A phenylalanine sits in the middle of a helix on the target's surface, with acidic residues just beyond it and a lysine- and tryptophan-bearing loop nearby. A binder here must cover greasy surface and answer charge at the same time. The target is a nitroreductase family protein from Peptoniphilus, possibly one domain of it; such enzymes typically use a flavin cofactor. The binder is a small helical protein of 84 residues.

Target: MEINNFETLENYGVFDVFSSVRYAPSHKNFQPWRFVLKGSEVHAYMVKSDEDSRSLIDMGVILFYMEEMLKTMGIEKKWTIDLKDDGKYYYIGSFTL
Starting binder: SSEEDLKFILRLVAAAASPNFPRSEKFDYIREQAKKYKKEEFGDKTKEEIAEEIREIFKKNGLEHLAEDFIEAFFELNPFFKFQ

The phenylalanine is the target's F64. Around it lie I57, G60, V61, Y65 and the acids E67 and E68; the loop runs from K78 to L83. In the starting model, the binder's helix 1 lies along this region, with L10 on G60 and I81, V13 on I57 and G60, A14 on F64, and R11 paired with E67. Helix 2 brings I30 to F64, Y65, E68 and M69, and helix 4 brings L63, L66 and F70 to L83, D52 and the L56–I57 pair.

Structures and outcomes alike are computed, not measured: each effect comes from comparing how favorably a structure prediction model judges the interfaces. In every round, the parent is the best design so far, and a variant replaces it only if it is predicted to do better.

Say whether Q33D plus L63Y hurts or helps the binder's binding to the target.

Prediction: Hurts; the pair is plainly worse, and the parent stays. In the parent, Q33 on helix 2 lies against the target's E68, and L63 on helix 4 touches L83. The variant's pose is too uncertain to say what replaces those contacts. One likely factor is charge, since Q33D puts an acid where the neighbor is already an acid. The two substitutions arrive together, so neither can be blamed alone.

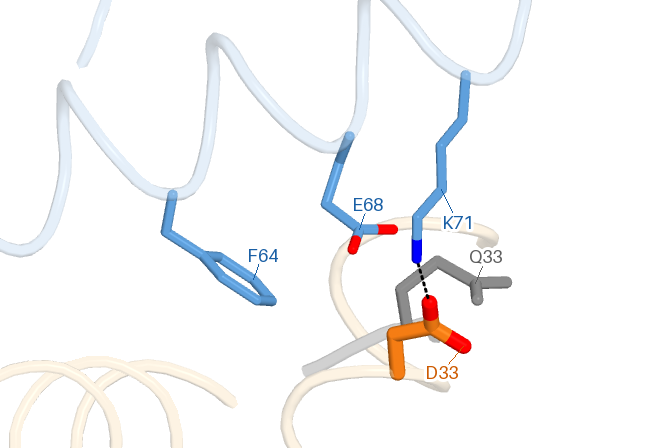
Close-up of Q33D, with the old side chain in gray, the new one in orange and the target's F64, E68 and K71 in blue. Each close-up shows one of several predicted models, with close polar atoms joined by dashes; the discussion ignores those that don't recur across predictions.

If R11E and I30W were the only differences from the parent, would binding remain the same?

Prediction: No, it would decrease, and by a large margin. The parent carries on. Its R11, on helix 1, forms a salt bridge with the target's E67, though it also sits near the like-charged K78. Its I30, on helix 2, covers F64, Y65, E68 and M69. Again the new pose can't be trusted in detail. Reversing the charge at 11 probably turns attraction to E67 into repulsion, but the much bulkier W30 may matter as well.

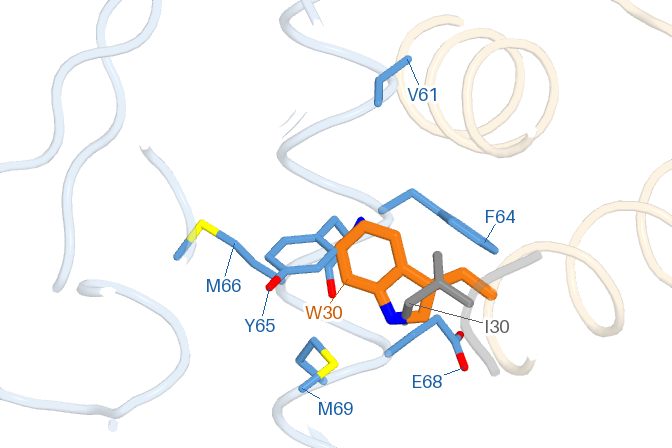
Close-up of I30W, laid onto the earlier design's pose, near the target's V61, F64, Y65, M66, E68 and M69.

Would the variant with L10I and F70L bind the target better or worse than the parent?

Prediction: Neither; about the same, so the parent is kept. On helix 1, I10 holds the old contact with I81 and exchanges G60 for F64. On helix 4, L70 keeps I57 but loses L56. Elsewhere, the binder's Y37 gains a hydrogen bond to K71, L6 reaches T80 and F58 reaches L83. Both substitutions keep a greasy side chain on greasy surface, which may be why so little changes overall.

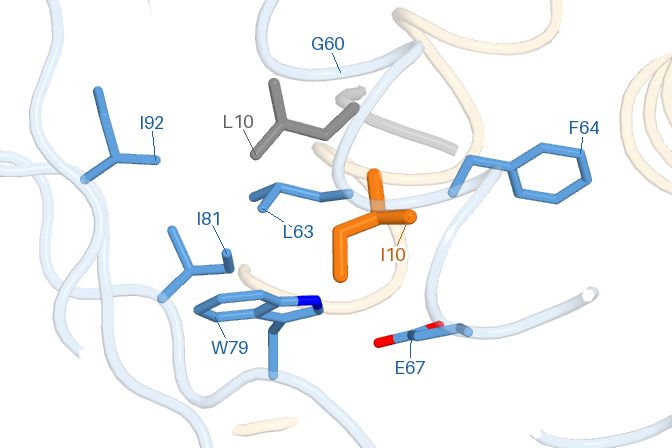
Close-up of L10I beside the target's G60, L63, F64, E67, W79, I81 and I92.

Is binding to the target worse or better with I30F and D69G together?

Prediction: Neither; it is essentially unchanged, and the parent stays. F30 still covers Y65, E68 and M69 but no longer touches F64. Position 69, on helix 4, only grazes the target's S53 both before and after. L66 picks up Y90 while F27 lets go of A24. The likely reading is that one greasy residue stands in for another at 30, and that little depends on 69.

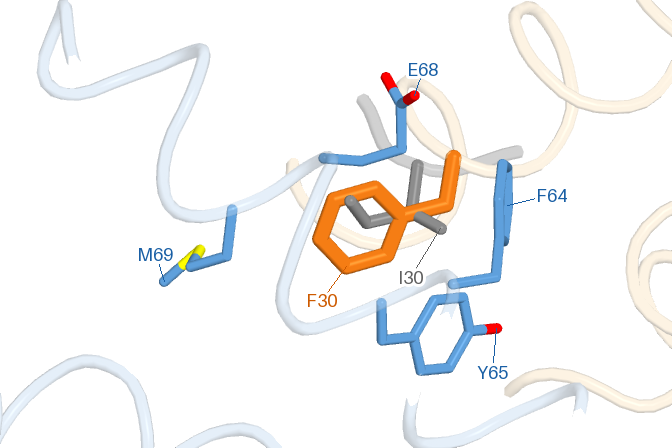
Close-up of I30F beside the target's F64, Y65, E68 and M69.

In a hypothetical where the parent acquires V13A, which direction would binding move?

Prediction: Upward, most likely, and V13A joins the parent. This is a single substitution, so the effect belongs to it. V13 on helix 1 touches I57 and G60; the smaller A13 keeps I57 and gives up G60. Nearby, A14 now meets V61, and the side chain of E3 forms a hydrogen bond to the backbone of I81. A plausible reason is size: less bulk at 13 may let its neighbors settle better.

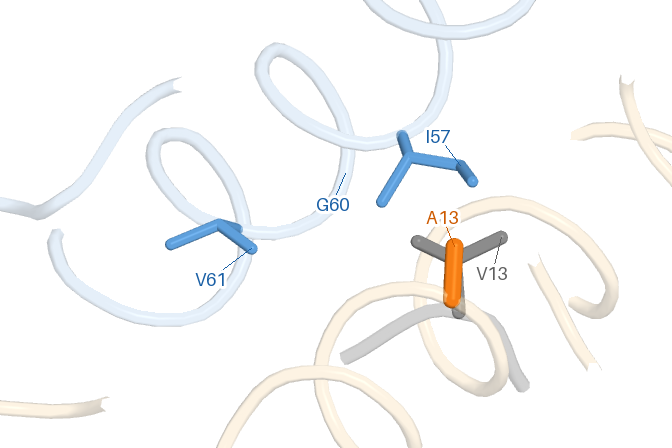
Close-up of V13A beside the target's I57, G60 and V61.

Consider R11Q with A14M. Does the pair raise, lower, or preserve binding to the target?

Prediction: Lowers it, plainly, and the parent stays. The parent's R11 is bridged to E67; Q11, which has no charge, finds no steady partner. M14 touches the same V61 and F64 that A14 did, so the longer side chain reaches nothing new. The lost charge pairing is the clearest change in the contacts, though the added bulk at 14 could also contribute.

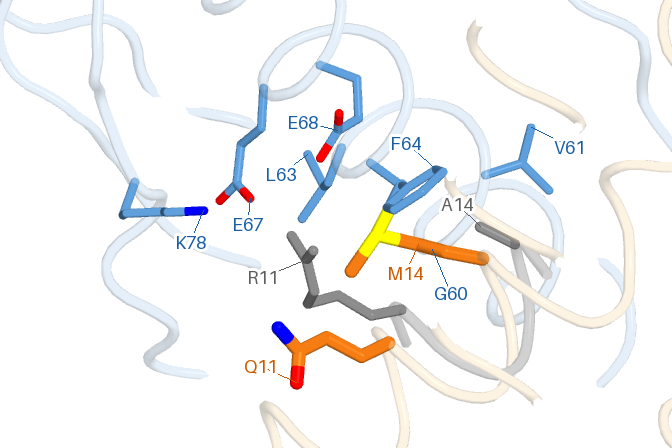
Close-up of R11Q and A14M near the target's G60, V61, L63, F64, E67, E68 and K78.

Say whether K7V plus R11E hurts or helps the binder's binding to the target.

Prediction: Hurts, and the parent is retained. K7, on helix 1, uses its side chain to hydrogen-bond to the backbone of W79 while also lying against I81. V7 keeps only the I81 contact. E11 loses the salt bridge with E67 and has no steady contact of its own. Further off, F27 loses Y23 and Q33 loses F64. Two basic residues disappear beside an acidic patch, which likely costs attraction, but the round can't divide the loss between them.

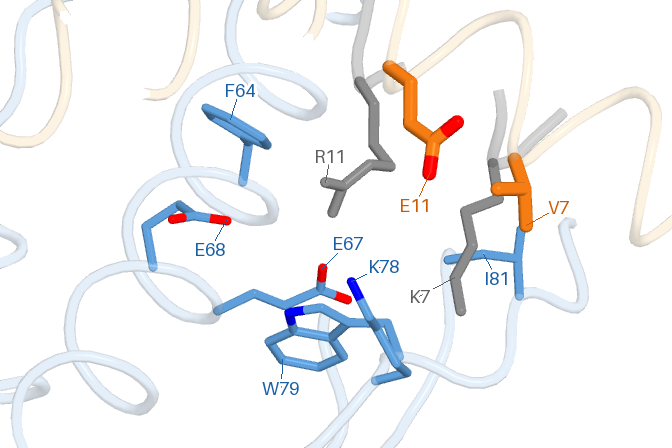
Close-up of K7V and R11E near the target's F64, E67, E68, K78, W79 and I81.

If E3N and A14G were the only differences from the parent, would binding remain the same?

Prediction: No, it would increase, and both substitutions are carried forward. N3, in the loop before helix 1, still touches I81 but loses T80 and the side-chain hydrogen bond to the backbone of I81. G14 only skims I57, G60, V61 and F64. In return, K7 forms a salt bridge with E67, A15 meets F64, and L10 moves off G60 and I81 to reach L63. R11 is no longer close to K78. Removing a side chain at 14 may make room for this rearrangement, but the pair was never separated.

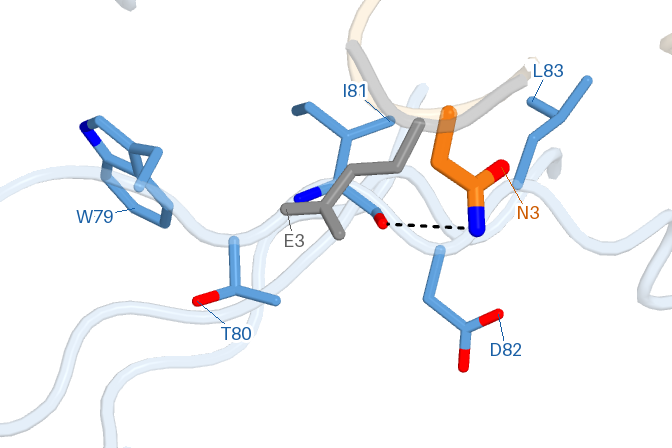
Close-up of E3N beside the target's W79, T80, I81, D82 and L83.

Would the variant with N3G and L63M bind the target better or worse than the parent?

Prediction: Worse than the parent, which therefore stays. G3 has no side chain to offer and merely brushes I81, where N3 makes a fuller contact. On helix 4, L63 rests on L83 and Y90; M63 keeps L83 and swaps Y90 for L56. The thinner contact at 3 is one possible cause, the loss of Y90 another, and the round can't tell them apart.

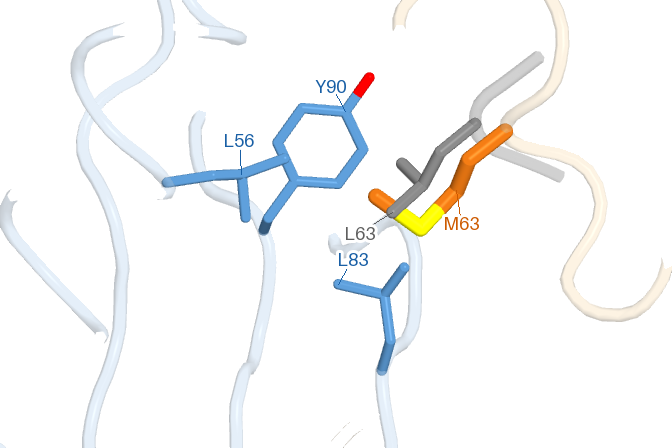
Close-up of L63M beside the target's L56, L83 and Y90.

Is binding to the target worse or better with A15E?

Prediction: Worse, and since A15E is alone, the drop is its own. The parent continues. A15 on helix 1 lies against F64, and E15 still does. Around it, though, L10 trades L63 for G60, R11 leaves F64, and L63 leaves Y90. A charged side chain is probably a poor companion for an aromatic ring in a greasy setting.

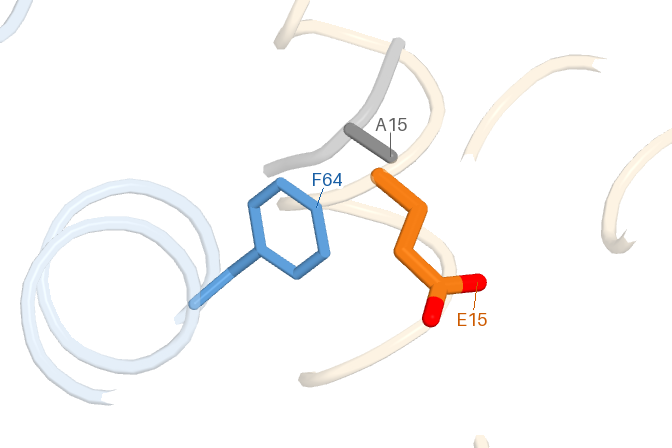
Close-up of A15E beside the target's F64.

In a hypothetical where the parent acquires F70N and L77I, which direction would binding move?

Prediction: Downward, most likely, and a long way; the parent is unchanged. F70 on helix 4 covers L56 and I57. N70 drops L56, touches R54 and I57, and hydrogen-bonds through its side chain to the backbones of S53 and I57. L77I keeps its contact with I57. Meanwhile K7 loses its salt bridge with E67, and L10 loses L56 and L63. New hydrogen bonds probably don't repay the loss of a large greasy side chain here, though L77I shares the round.

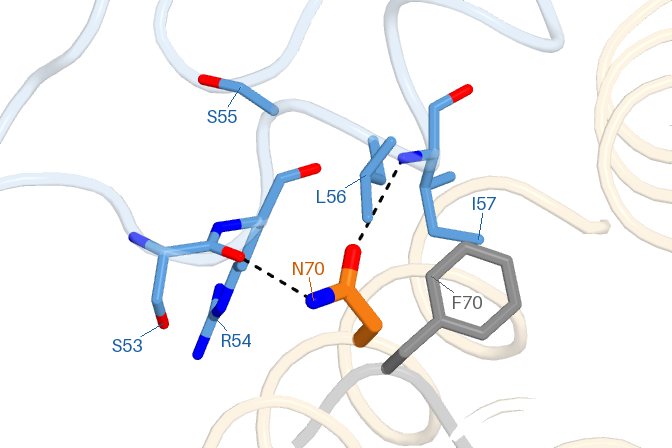
Close-up of F70N beside the target's S53, R54, S55, L56 and I57.

Consider L63F. Does it raise, lower, or preserve binding to the target?

Prediction: Lowers it, plainly, so the parent stays. The substitution is alone, and its contacts look no poorer: F63 still touches L83 and Y90 and adds K84. The one other recorded change is that R11 again sits close to the like-charged K78. The contacts don't really explain the loss; the larger ring may simply fit less well.

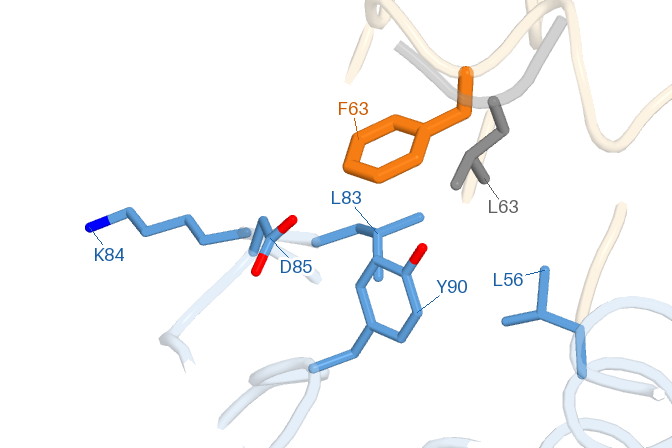
Close-up of L63F beside the target's L56, L83, K84, D85 and Y90.

Say whether L10H plus E76H hurts or helps the binder's binding to the target.

Prediction: Hurts, severely, and the parent is kept. L10 sits on L56 and L63. H10 keeps L63, adds F64 and I81, and hydrogen-bonds to E67 and to the backbone of F64. Yet K7 loses E67, the backbone of W79 and I81 all at once. On helix 4, E76 gives up a salt bridge with R54, and H76 finds no steady replacement. A polar ring on a greasy patch and a broken charge pair are both likely costs, and they can't be separated.

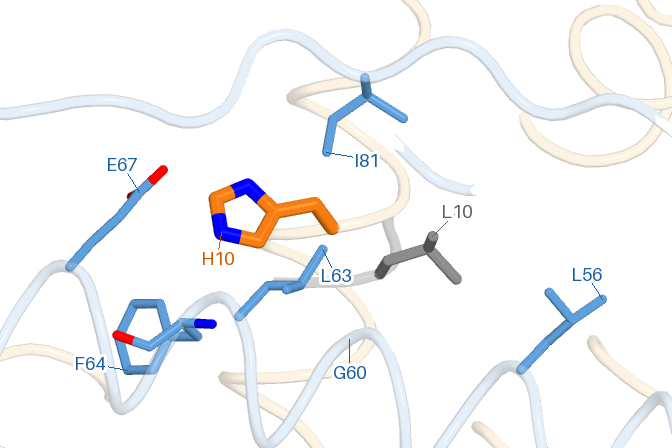
Close-up of L10H beside the target's L56, G60, L63, F64, E67 and I81.

If N3I and L10V were the only differences from the parent, would binding remain the same?

Prediction: No, it would decrease, again by a large margin; the parent stays. V10 keeps L63, loses L56 and picks up I81. I3, despite being greasy, only skims I81. K7 loses its links to E67 and to the backbone of W79, and A15 leaves F64, while F21 and K26 gain Y65. The shorter V10 probably can't fill the space L10 does, but N3I may share the blame.

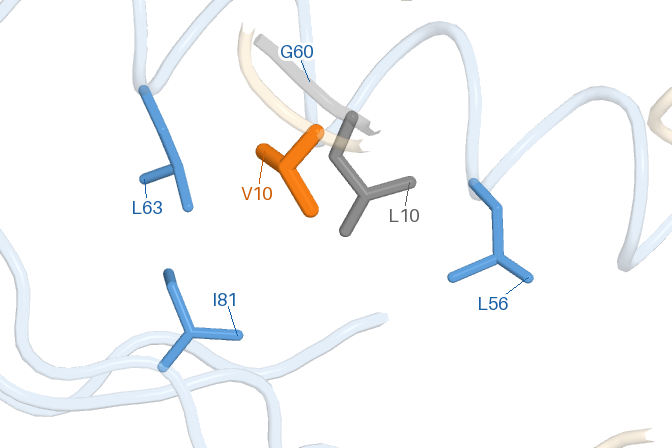
Close-up of L10V beside the target's L56, G60, L63 and I81.

Would the variant with L10N and N20M bind the target better or worse than the parent?

Prediction: Worse than the parent, which is retained. N10 leaves both L56 and L63 and touches only I81. At the far end of helix 1, M20 does well on paper, keeping P25 and adding S26 and V61. K7 loses E67 and the backbone of W79, and R11 loses F64. A polar side chain among greasy neighbors is the likely weakness, and the extra contacts at 20 don't make up for it.

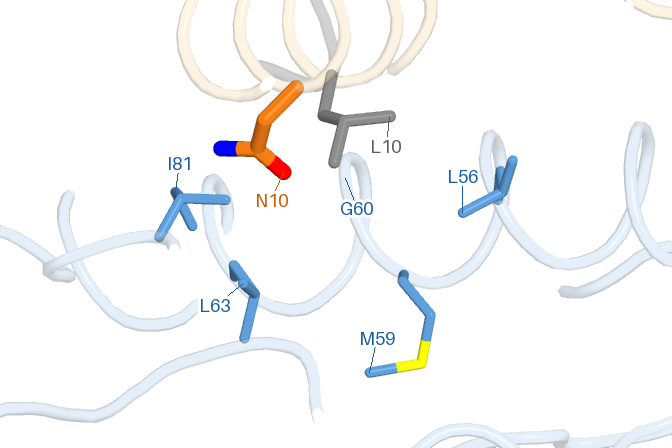
Close-up of L10N beside the target's L56, M59, G60, L63 and I81.

Is binding to the target worse or better with L10R and L66T together?

Prediction: Much worse, so the parent stands. R10 gains a salt bridge with E67 and keeps L63, but K7 loses its own bridge to E67 along with W79 and I81. On helix 4, L66 rests on D52 and its backbone hydrogen-bonds to S53; T66 just grazes S53 and L56. A new charge at 10 seems to replace K7's pairing rather than add to it, while the smaller residue at 66 may weaken a second site.

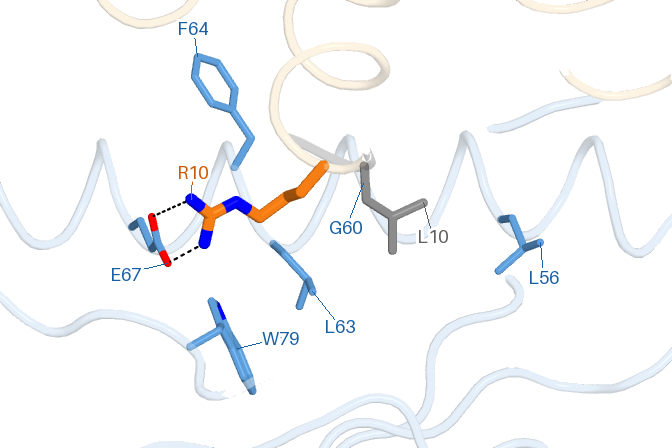
Close-up of L10R beside the target's L56, G60, L63, F64, E67 and W79.

In a hypothetical where the parent acquires F21Y and I30P, which direction would binding move?

Prediction: Upward, most likely, and both substitutions enter the parent. F21, in the loop after helix 1, touches P25 and V61. Y21 keeps P25, adds S26 and H27, and hydrogen-bonds to R54, D58 and the backbone of H27. P30 holds Y65 and M69 but loses F64; proline is usually tolerated in the first turn of a helix, where this position lies. S18 also gains V61 and Y65, with a hydrogen bond to the latter. R11 loses a salt bridge with E68. Tyrosine's hydroxyl is the likeliest source of the gain, though I30P came with it.

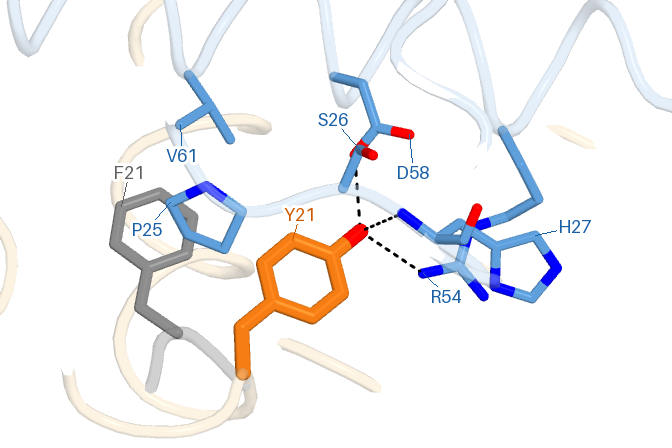
Close-up of F21Y, with the old binder laid onto the new pose, near the target's P25, S26, H27, R54, D58 and V61.

Consider S18V. Does it raise, lower, or preserve binding to the target?

Prediction: Lowers it, and the parent remains. V18 touches the same V61 and Y65 as S18 but can't make the hydrogen bond to Y65. L10 also loses L63, while L66 gains Y90. Since this is a single substitution, the drop is its own, and the missing hydroxyl is the probable reason.

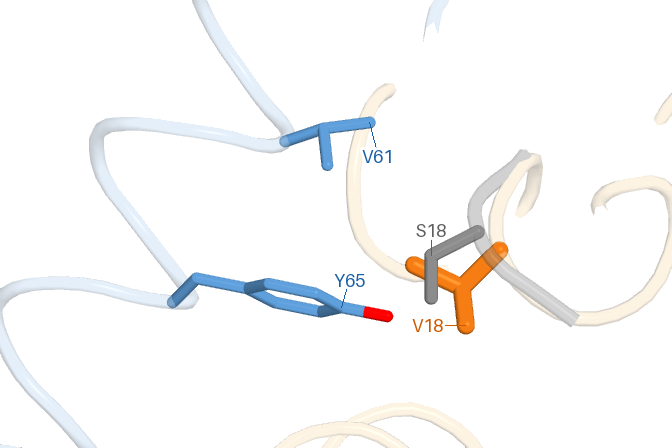
Close-up of S18V beside the target's V61 and Y65.

The best design overall is therefore the parent of that last round, carrying E3N, V13A, A14G, F21Y and I30P. It is predicted to bind far better than the starting binder, with a confidently modelled interface.

Final binder: SSNEDLKFILRLAGAAASPNYPRSEKFDYPREQAKKYKKEEFGDKTKEEIAEEIREIFKKNGLEHLAEDFIEAFFELNPFFKFQ

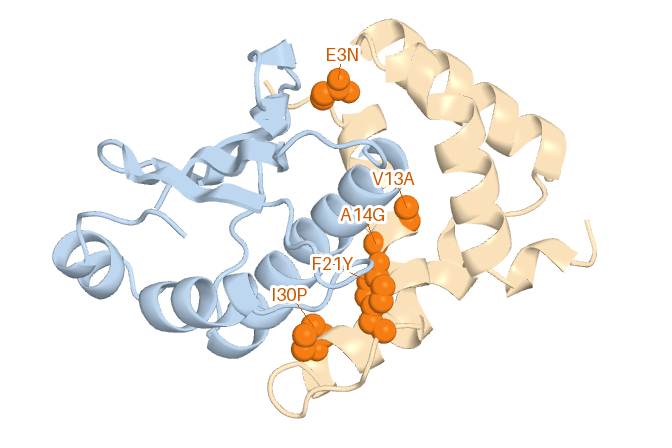
The whole final complex, with the target in pale blue, the binder in pale orange and the side chains that differ from the start as orange spheres.

What does this target want from a binder? The predictions favor a slim, greasy helix 1 with basic residues at its edge. Small residues suit 13, 14 and 15: alanine beats valine at 13, a charge at 15 hurts, and glycine at 14 appears in a winning pair. Position 10 favors leucine on L56 and L63. Histidine, valine, asparagine and arginine all coincide with losses there, always with a partner, while isoleucine was neutral in an earlier parent. Keep K7 and R11 basic to answer E67; every round that removes the charge at 11 loses, though never alone.

At the turn, tyrosine at 21 looks valuable for its hydrogen bonds, and serine at 18 is worth keeping for Y65. Position 30 is more forgiving, since phenylalanine is neutral and proline sits in a winning pair, but tryptophan came with a large loss. On helix 4, leucine at 63 outdoes phenylalanine, and probably methionine and tyrosine. Position 70 wants a greasy side chain, and leucine at 66 is probably best left alone. Above all, avoid placing polar or charged groups against the greasy patch around F64 just to collect another hydrogen bond: in these predictions, a longer list of contacts often accompanies a weaker design.